Reading the interface between a nanobody and a bacterial isomerase

The target is a bacterial 2-hydroxychromene-2-carboxylate isomerase, and the binder is a 122-residue nanobody.

Target sequence: MAGTIELYFDVVSPYSYFACTQIEALAERAGGTVDWRPFLLGGVMKATGNQPPAMLPARGRYLGKDLQRWAKRYGVPFGMPSSFPARTITAQRMLVAAREQDPASVPGLALAFFRAHWGEDRPVDDPATLNAIADEAGHDGAALLEAAGTDPIKQKLRALTDEAVERGAFGAPTMYVGDEMFFGNDRLDFVEEALRAR

Starting nanobody: QVQLQESGGGLVQAGGSLRLSCAKSGRDSGIFAMGWFRQAPGKEREFVAAIQVSGKIANYADSVKGRFTILRDKGMNTAYLQMNSLEPEDTAVYYCAAETDEDSFVPKFQFWGQGTQVTVSS

Modelled complex:
């Protein structure tokens, strides 16, 4: 049976951006598929007790260099946005709405939001901007934005977030192949290896 | 607007137990979590425990882990704090609180009860 990568991601996460640019090609060459699962990283962090550390300056400088290395390696546009961390809950809800309509449409929309945020410094906390990005990606942005405001969609994003926490997630991106959990774009080689063993 | 009402406080001997209740009423503003804080005389208010709306994900301060359990009823109308193995250092006013900001990376509790006194005698 074809293996599936269950990918939990949030547009706010630069390492999710990097993994998401690679994961469909990875799954295809390994003979599997990807189930894109939007979740809310803020909810994961609060549930697991992860807090911004008092060591922010030194850790921040290292993370900045590390992110630049990955962007260069993957050949993707990247810059630190004017506002960080961005509030991505509306973008994530639009992705859940798209997933409920057609799961195959989620990769294109997710990458459009990621690229707008990390590659173009567009304000992904602004509903009009999200509408425009979704339109540019071939979606009905107004319809997705309206759906994002409904209780069923809000509850589904919350359920996906809680599901990830219950399965052991503590950050983003988090990927599962069967019961095996992998964290970070720097584990994609192991994700591919696990997928091939299916 | 969300309104929170604590009950169940009182005087208890060291080693004893108490169960606090927090009833939520008023218009639901998208409550994400309910929690308990406490404030001893002359000290800052401190976090005790919180439980997310799912009822399955709870966090505790290190000082109460293993002794206190936070629970909720269906629909998050009532949260409970079961306090076992109470110590004199647990003496404080206990406040119920509710958080609506699902997207924040740190808990931000926007609604608060008036508090209930817990006194643990030696």
């Amino acid at each position: 049976m074809a293996g599936t990568i269950e990918l939990y991601f949030d547009v706010v996460s630069p390492y999710s951006y990097f993994a998401c640019t690679q994961i469909e090609a990875l799954a295809e060459r390994a003979g599997g598929t990807v189930d894109w699962r939007p979740f809310l990283l803020g909810g994961v962090m609060k549930a697991t007790g992860n807090q911004p550390p008092a060591m922010l300056p030194a850790r921040g400088r290292y993370l900045g260099k590390d992110l630049q290395r990955w962007a260069k390696r993957y050949g993707v546009p990247f810059g630190m946005p004017s506002s960080f961390p961005a509030r991505t809950i509306t973008a994530q809800r639009m992705l859940v709405a798209a997933r409920e309509q057609d799961p195959a449409s989620v990769p294109g929309l997710a990458l459009a939001f990621f690229r707008a945020h990390w590659g173009e410094d567009r304000p992904v906390d602004d509903p009009a901007t999200l509408n425009a990005i979704a339109d540019e990606a071939g979606h009905d942005g107004a319809a997705l934005l309206e759906a994002a405001g409904t209780d069923p969609i809000k509850q589904k994003l919350r359920a996906l977030t809680d599901e990830a926490v219950e399965r052991g997630a503590f950050g983003a991106p988090t990927m599962y192949v069967g019961d095996e959990m992998f964290f970070g774009n720097d584990r994609l080689d192991f994700v591919e290896e696990a997928l091939r063993a299916r | 607007q969300v309104q929170l009402q604590e009950s169940g406080g009182g005087l208890v001997q060291a080693g004893g137990s108490l169960r606090l209740s927090c009833a939520k009423s008023g218009r639901d503003s998208g409550i994400f979590a309910m929690g308990w804080f406490r404030q001893a005389p002359g000290k800052e208010r401190e976090f005790v425990a919180a439980i997310q709306v799912s009822g399955k994900i709870a966090n505790y301060a290190d000082s109460v882990k293993g002794r206190f359990t936070i629970l909720r009823d269906k629909g998050m109308n009532t949260a409970y704090l079961q306090m076992n193995s109470l110590e004199p250092e647990d003496t404080a006013v206990y406040y119920c609180a509710a958080e609506t900001d699902e997207d924040s990376f740190v808990p931000k509790f926007q609604f608060w009860g008036q508090g209930t006194q817990v006194t643990v005698s030696s």

The site includes helical target residues from Leu41 to Thr48 and from Arg158 to Glu166, along with Ile89, Arg93 and loop residues such as Val12 and Arg87. Numbering is sequential along each chain and follows no antibody scheme. All structures are predicted, and every verdict on binding is computed from them, not measured. Each variant changes the nanobody and is compared with the running best, initially the starting design.

Is the p.Pro107Trp variant predicted to be the better binder?

Result: Yes, predicted better, and it becomes the running best. Both side chains at this CDR3 position pack against target Lys46, but tryptophan may offer the lysine's long carbon chain more surface. Elsewhere, binder Asn59 gains a hydrogen bond to the target's Ala47 backbone, while binder Glu99 loses its salt bridge to Lys46.

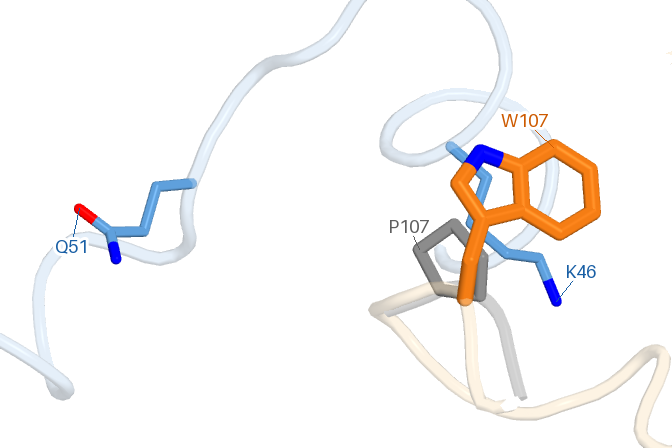
Binder change p.Pro107Trp beside target Lys46 and Gln51, with the old side chain gray, the new one orange and target residues blue. Each close-up shows one of several predicted models, with close polar atoms joined by dashes; the discussion ignores those that don't recur across predictions.

What does p.Asp103Gly do to binding?

Result: Nothing notable; predicted binding holds steady, and the running best stays. This CDR3 aspartate rests against target Arg87 and Ile89 and hydrogen-bonds to the backbone of Thr88 and Ile89. Glycine only grazes Arg87 and Ile89, so those interactions seem to add little overall.

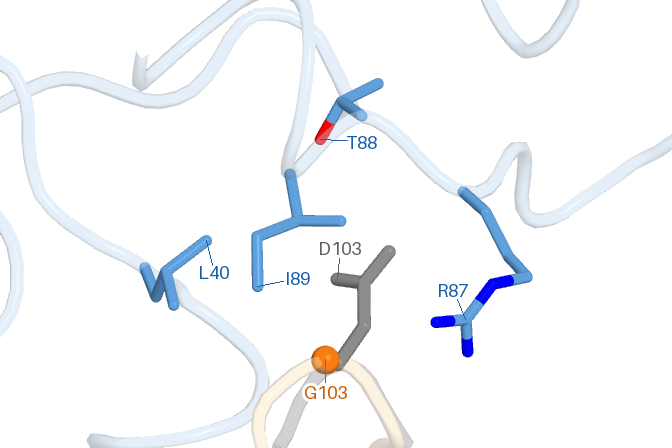
Change p.Asp103Gly with target Leu40, Arg87, Thr88 and Ile89.

Is p.Glu102Gln harmful or helpful to the complex?

Result: Very harmful in the prediction, and it is dropped. Glu102, in CDR3, forms salt bridges with target Arg93 and Arg158, packs against Leu40 and Ile89, and makes a backbone hydrogen bond to Lys46. With glutamine, the nanobody cannot be placed reliably. The two side chains are similar in shape, which points to the negative charge as the missing feature.

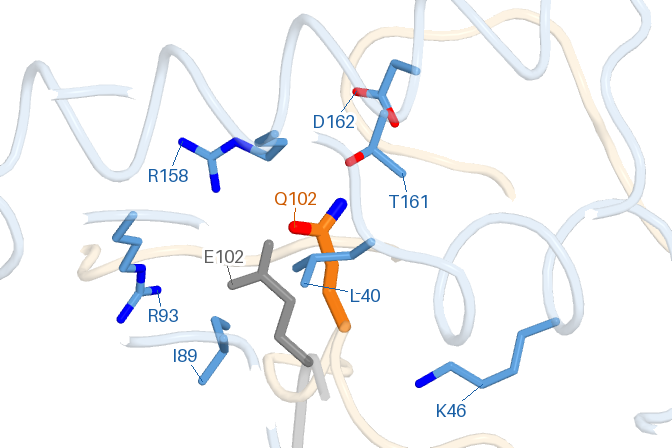
Change p.Glu102Gln with target residues including Lys46, Arg93 and Arg158.

Does the p.Asn59Glu variant retain less affinity than the running best?

Result: Yes, far less predicted affinity, so Asn59 stays. This CDR2 asparagine lies against target Ala47 and hydrogen-bonds to its backbone, whereas glutamate hardly reaches Lys46 or Ala47. A longer, charged side chain that cannot donate a hydrogen bond probably fits this spot poorly.

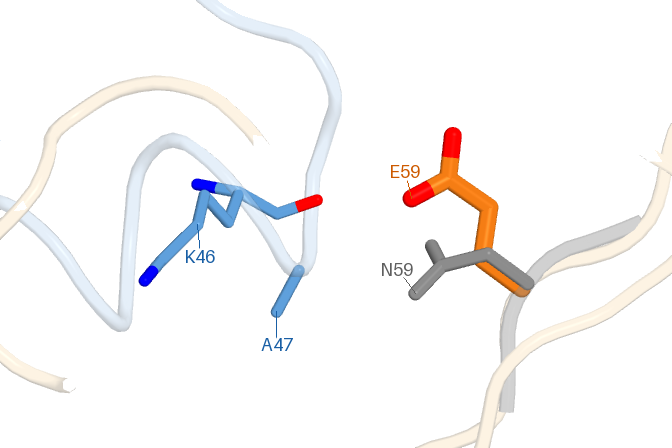
Change p.Asn59Glu with target Lys46 and Ala47.

Might p.Glu102Lys/p.Phe105Gly make the nanobody a weaker binder?

Result: Yes, a much weaker predicted binder, with no dependable placement, and it is discarded. Lysine brings positive charge to a position that faced two target arginines. Glycine removes the CDR3 ring that filled a largely nonpolar patch of target Val12, Leu41, Gly42, Met45, Pro52 and Pro85. Either change could be responsible.

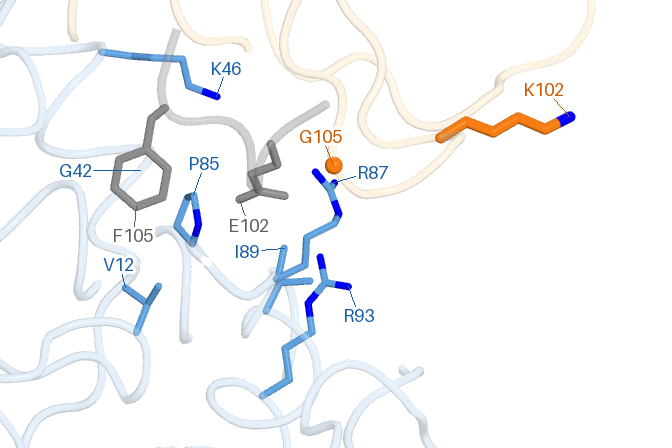
Variant p.Glu102Lys/p.Phe105Gly laid onto the earlier design's pose, with target residues including Val12, Gly42, Arg87 and Arg93.

Is the binder worse after p.Glu102Leu/p.Phe105Trp?

Result: Yes, it is predicted to bind far worse, and neither change is kept. Again the model finds no convincing arrangement. Leucine cannot replace the salt bridges to target Arg93 and Arg158, and tryptophan may crowd the nonpolar patch, but this pair does not separate the two effects.

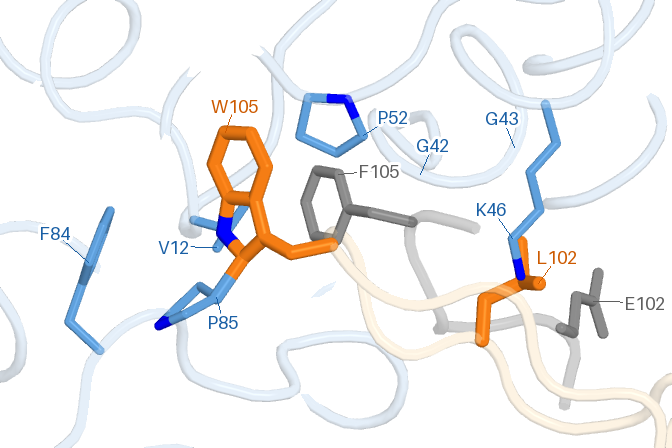
Changes p.Glu102Leu/p.Phe105Trp with target residues including Val12, Gly42, Lys46 and Pro52.

Is the p.Phe105Tyr variant predicted to be the better binder?

Result: No, predicted worse, so phenylalanine stays. Tyrosine keeps most of the same neighbors but loses target Met45, and binder Glu102 no longer packs against target Leu40. The added hydroxyl may be too polar or take up too much room here.

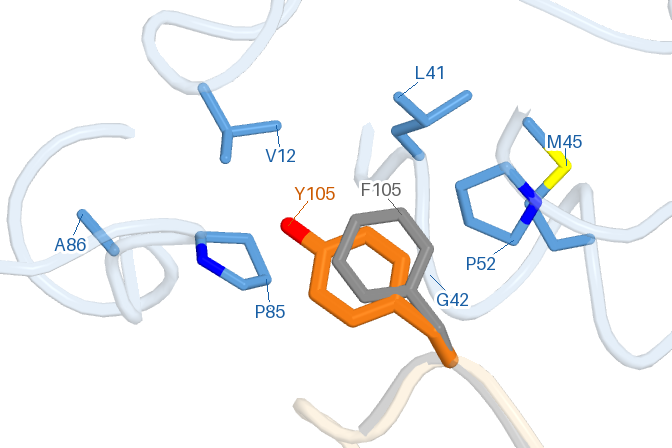
Change p.Phe105Tyr with target residues including Val12, Leu41, Met45 and Pro85.

What does p.Asp103Gly/p.Trp107Phe do to binding?

Result: Little; predicted binding is about level, and the running best is unchanged. Glycine again gives up the hydrogen bonds to the target's Thr88 and Ile89 backbone, while phenylalanine takes over the packing against Lys46. Since p.Asp103Gly alone is also neutral, a smaller aromatic ring seems adequate at 107.

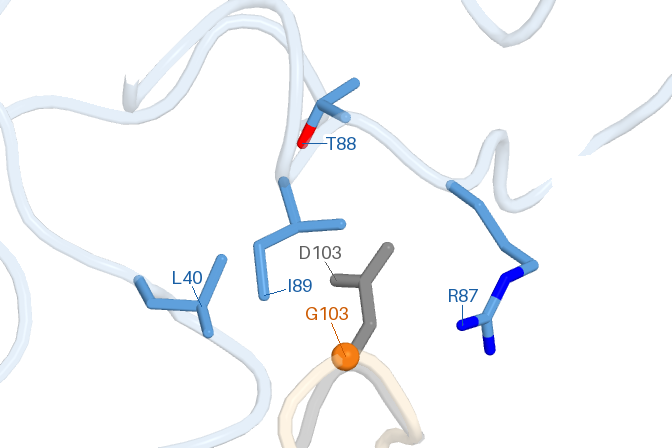
The p.Asp103Gly change of this pair, with target Leu40, Arg87, Thr88 and Ile89.

Is p.Ile57Phe/p.Val106Gly harmful or helpful to the complex?

Result: Neither; it is predicted to be roughly neutral and is not adopted. In CDR2, phenylalanine keeps isoleucine's contacts with target Ala47, Asp162 and Val165 and adds Glu166. In CDR3, residue 106 only brushes target Lys46 before and after. Binder Lys56 and Glu99 gain salt bridges while binder Ser54, Glu102 and Asp103 lose hydrogen bonds, so gains and losses may cancel.

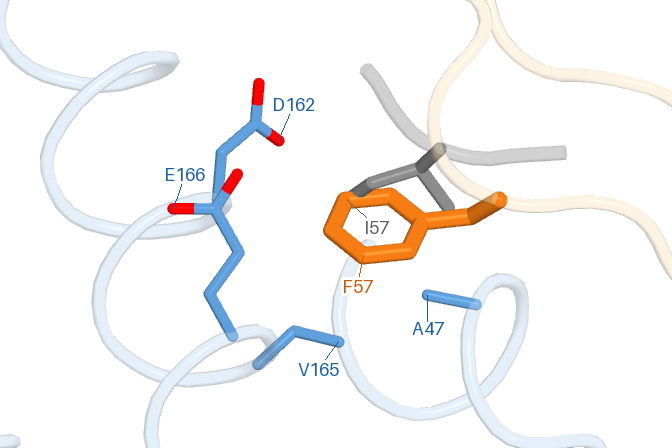
The p.Ile57Phe change of this pair, with target Ala47, Asp162, Val165 and Glu166.

Does the p.Asp101Glu/p.Ser104Pro variant retain less affinity than the running best?

Result: Yes, it is predicted to retain less, and it is set aside. Both original CDR3 residues hydrogen-bond to target Lys46, and Asp101 also forms a salt bridge with Arg87. Glutamate finds no lasting contact, and proline, which lacks a backbone NH, lies against target Leu40 instead. The nanobody shifts, bringing its CDR1 Phe32 against target Lys154, Gln155 and Arg158. Neither change can be blamed individually.

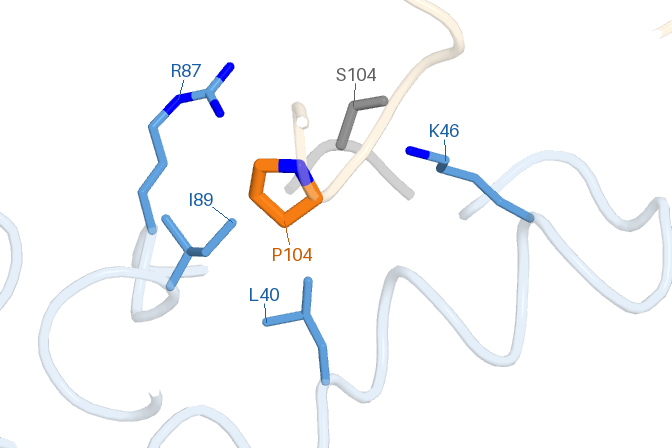
The p.Ser104Pro change of this pair, with target Leu40, Lys46, Arg87 and Ile89.

Might p.Asp101Trp/p.Glu102Gln make the nanobody a weaker binder?

Result: Yes, much weaker by prediction, and both changes are dropped. The pair removes the acids that engage target Arg87, Arg93 and Arg158, and no reliable complex emerges. Because p.Glu102Gln has that effect alone, little can be learned about the tryptophan.

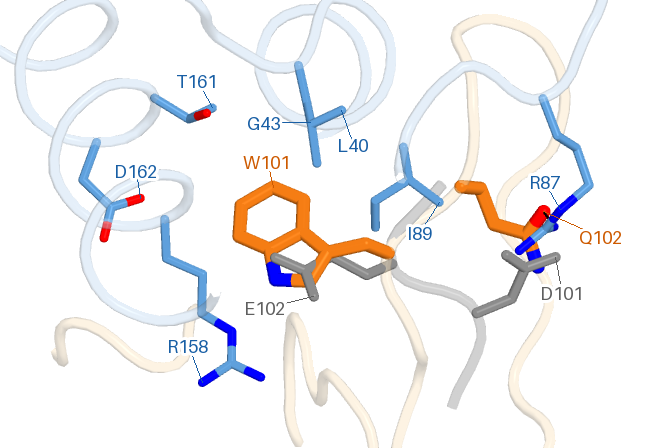
Changes p.Asp101Trp/p.Glu102Gln with target residues including Arg87, Ile89 and Arg158.

Is the binder worse after p.Asp101Ser?

Result: Yes, it is expected to bind far worse, so Asp101 stays. Serine cannot form the salt bridge to target Arg87, and the nanobody's placement becomes uncertain. This single change suggests that the acid matters. Glutamate's lack of contact in the earlier pair hints that length matters too, although proline was also present there.

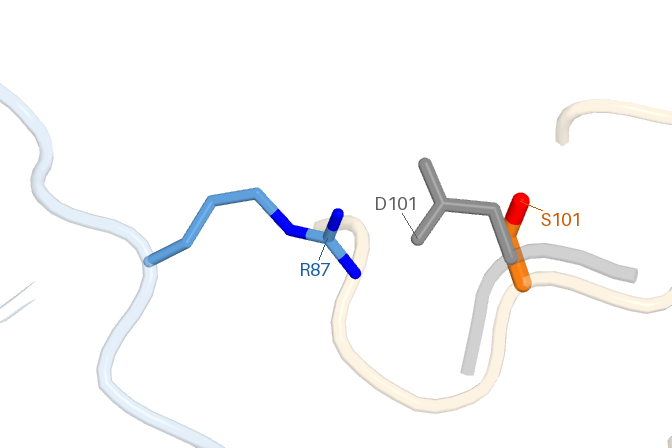
Change p.Asp101Ser with target Arg87.

Is the p.Lys56Arg variant predicted to be the better binder?

Result: Yes, predicted better, and it joins Trp107 in the running best. At this CDR2 position, lysine makes only glancing contact with target Glu166, whereas arginine forms a salt bridge. The charge is the same, so arginine's longer reach and broad guanidinium group are the likely advantage.

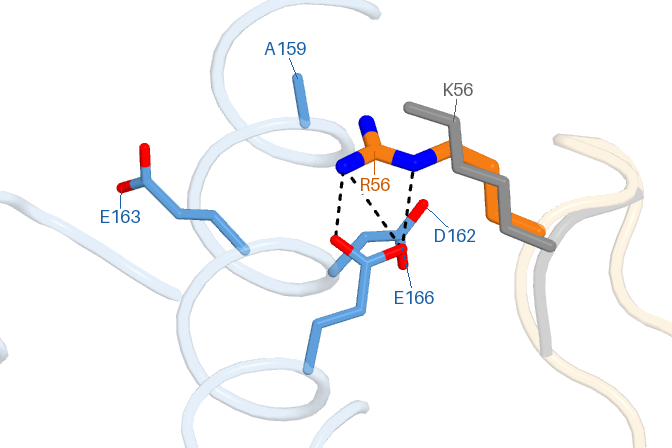
Change p.Lys56Arg with target Ala159, Asp162, Glu163 and Glu166.

What does p.Val53Ala/p.Ile57Phe do to binding?

Result: It weakens predicted binding and is not kept. Val53, in CDR2, packs against target Arg158, and the shorter alanine holds no consistent contact. Phenylalanine touches the same target residues that isoleucine now does: Ala47, Asp162, Val165 and Glu166. Binder Trp107 also loses a hydrogen bond to the target's Lys46 backbone. The pair leaves each change's share open.

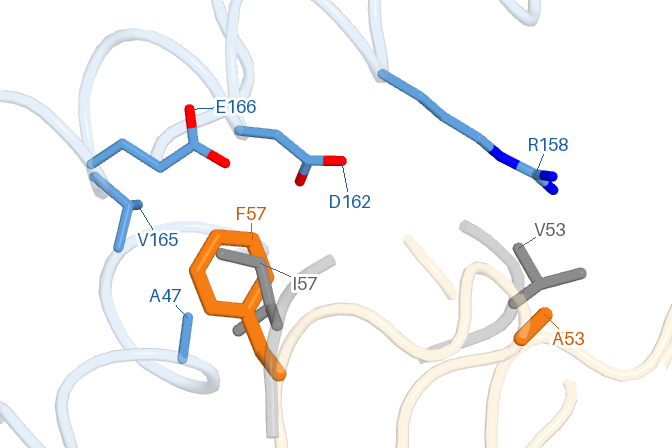
Changes p.Val53Ala/p.Ile57Phe with target Ala47, Arg158, Asp162, Val165 and Glu166.

Is p.Ile57Phe alone harmful or helpful to the complex?

Result: Harmful in the prediction, so Ile57 stays. The ring keeps target Asp162, Val165 and Glu166 but loses Ala47. That loss cannot be the whole explanation, since the previous variant keeps Ala47 and also falls behind. Phe57 is neutral alongside binder Lys56 and Gly106, so its effect may depend on the rest of the design.

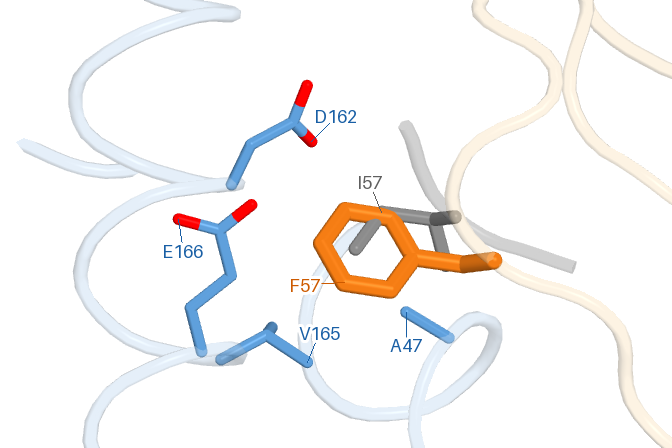
Change p.Ile57Phe with target Ala47, Asp162, Val165 and Glu166.

Does the p.Phe105Met/p.Val106Thr variant retain less affinity than the running best?

Result: No, it is predicted to hold more, and both changes are carried forward. Methionine covers the same target residues as phenylalanine in the running best: Val12, Leu41, Gly42, Met45 and Pro52. Threonine packs against target Met55, where valine only skimmed Lys46. Methionine's flexibility or the new contact could explain the gain, but neither change is tested alone.

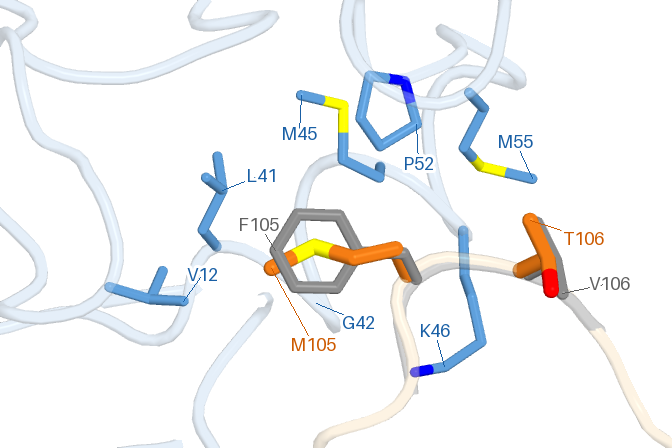
Changes p.Phe105Met/p.Val106Thr with target residues including Val12, Met45, Pro52 and Met55.

Might p.Glu102Ala make the nanobody a weaker binder?

Result: Yes, a far weaker predicted binder, so Glu102 stays. Alanine has neither the charge to pair with target Arg93 and Arg158 nor glutamate's reach toward Leu40 and Ile89. As with every other replacement at 102, the model gives no trustworthy placement.

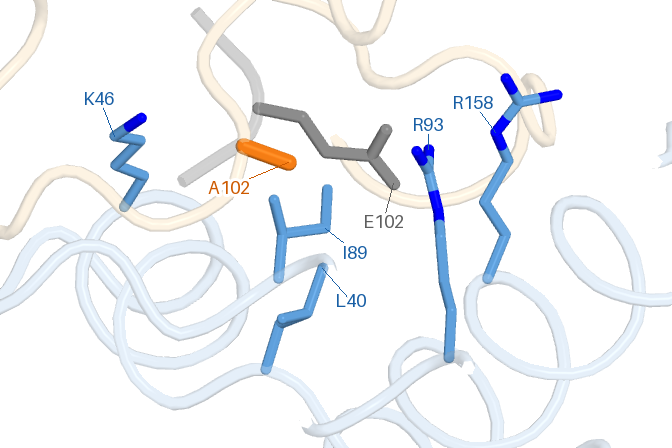
Change p.Glu102Ala with target Leu40, Lys46, Ile89, Arg93 and Arg158.

Is the binder worse after p.Arg56Lys/p.Trp107Pro?

Result: Yes, it is predicted to bind far worse, and the running best stands. Lysine loses the salt bridge to target Glu166. Proline still packs against target Lys46 but lacks tryptophan's hydrogen bond to its backbone. Binder Glu99 regains its salt bridge, yet binder Asn59 loses its hydrogen bond to target Ala47, and binder Asp103 nears the like-charged target Asp10. Undoing two separately favorable changes plausibly explains the large drop.

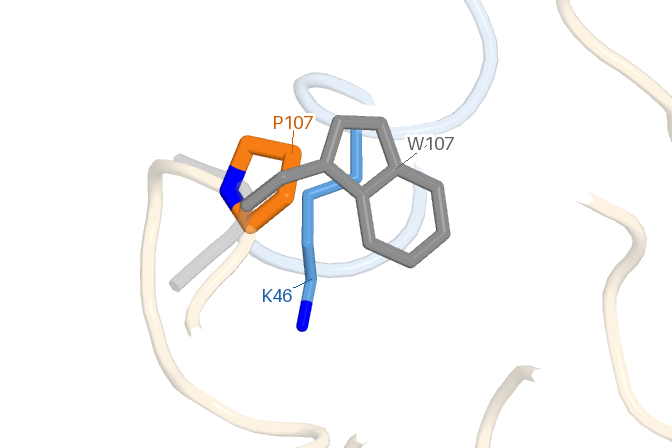
The p.Trp107Pro change of this pair, with target Lys46.

The best design overall is p.Lys56Arg/p.Phe105Met/p.Val106Thr/p.Pro107Trp. It is predicted to bind far better than the starting nanobody, although its modelled interface is only moderately certain.

Final nanobody: QVQLQESGGGLVQAGGSLRLSCAKSGRDSGIFAMGWFRQAPGKEREFVAAIQVSGRIANYADSVKGRFTILRDKGMNTAYLQMNSLEPEDTAVYYCAAETDEDSMTWKFQFWGQGTQVTVSS

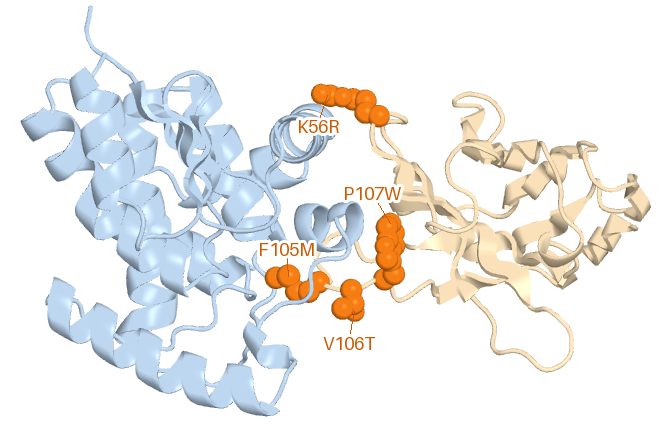
The whole final complex, with the target pale blue, the binder pale orange and side chains that differ from the start as orange spheres.

For this target, the predictions favor two acids in CDR3: Asp101 facing target Arg87, and Glu102 facing target Arg93 and Arg158. They also favor a nonpolar side chain at 105 for the patch around target Val12 and Met45, best seen as methionine paired with Thr106, and an aromatic at 107 against target Lys46. In CDR2, they favor Arg56 opposite target Glu166, Ile57 near target Val165, and Asn59 at the target's Ala47 backbone. Position 103 tolerates glycine, while the evidence for keeping Val53 and Ser104 comes only from paired changes. The predictions argue against removing either key acid, and against tyrosine at 105, glutamate at 59, proline at 107, and phenylalanine at 57 alongside Arg56.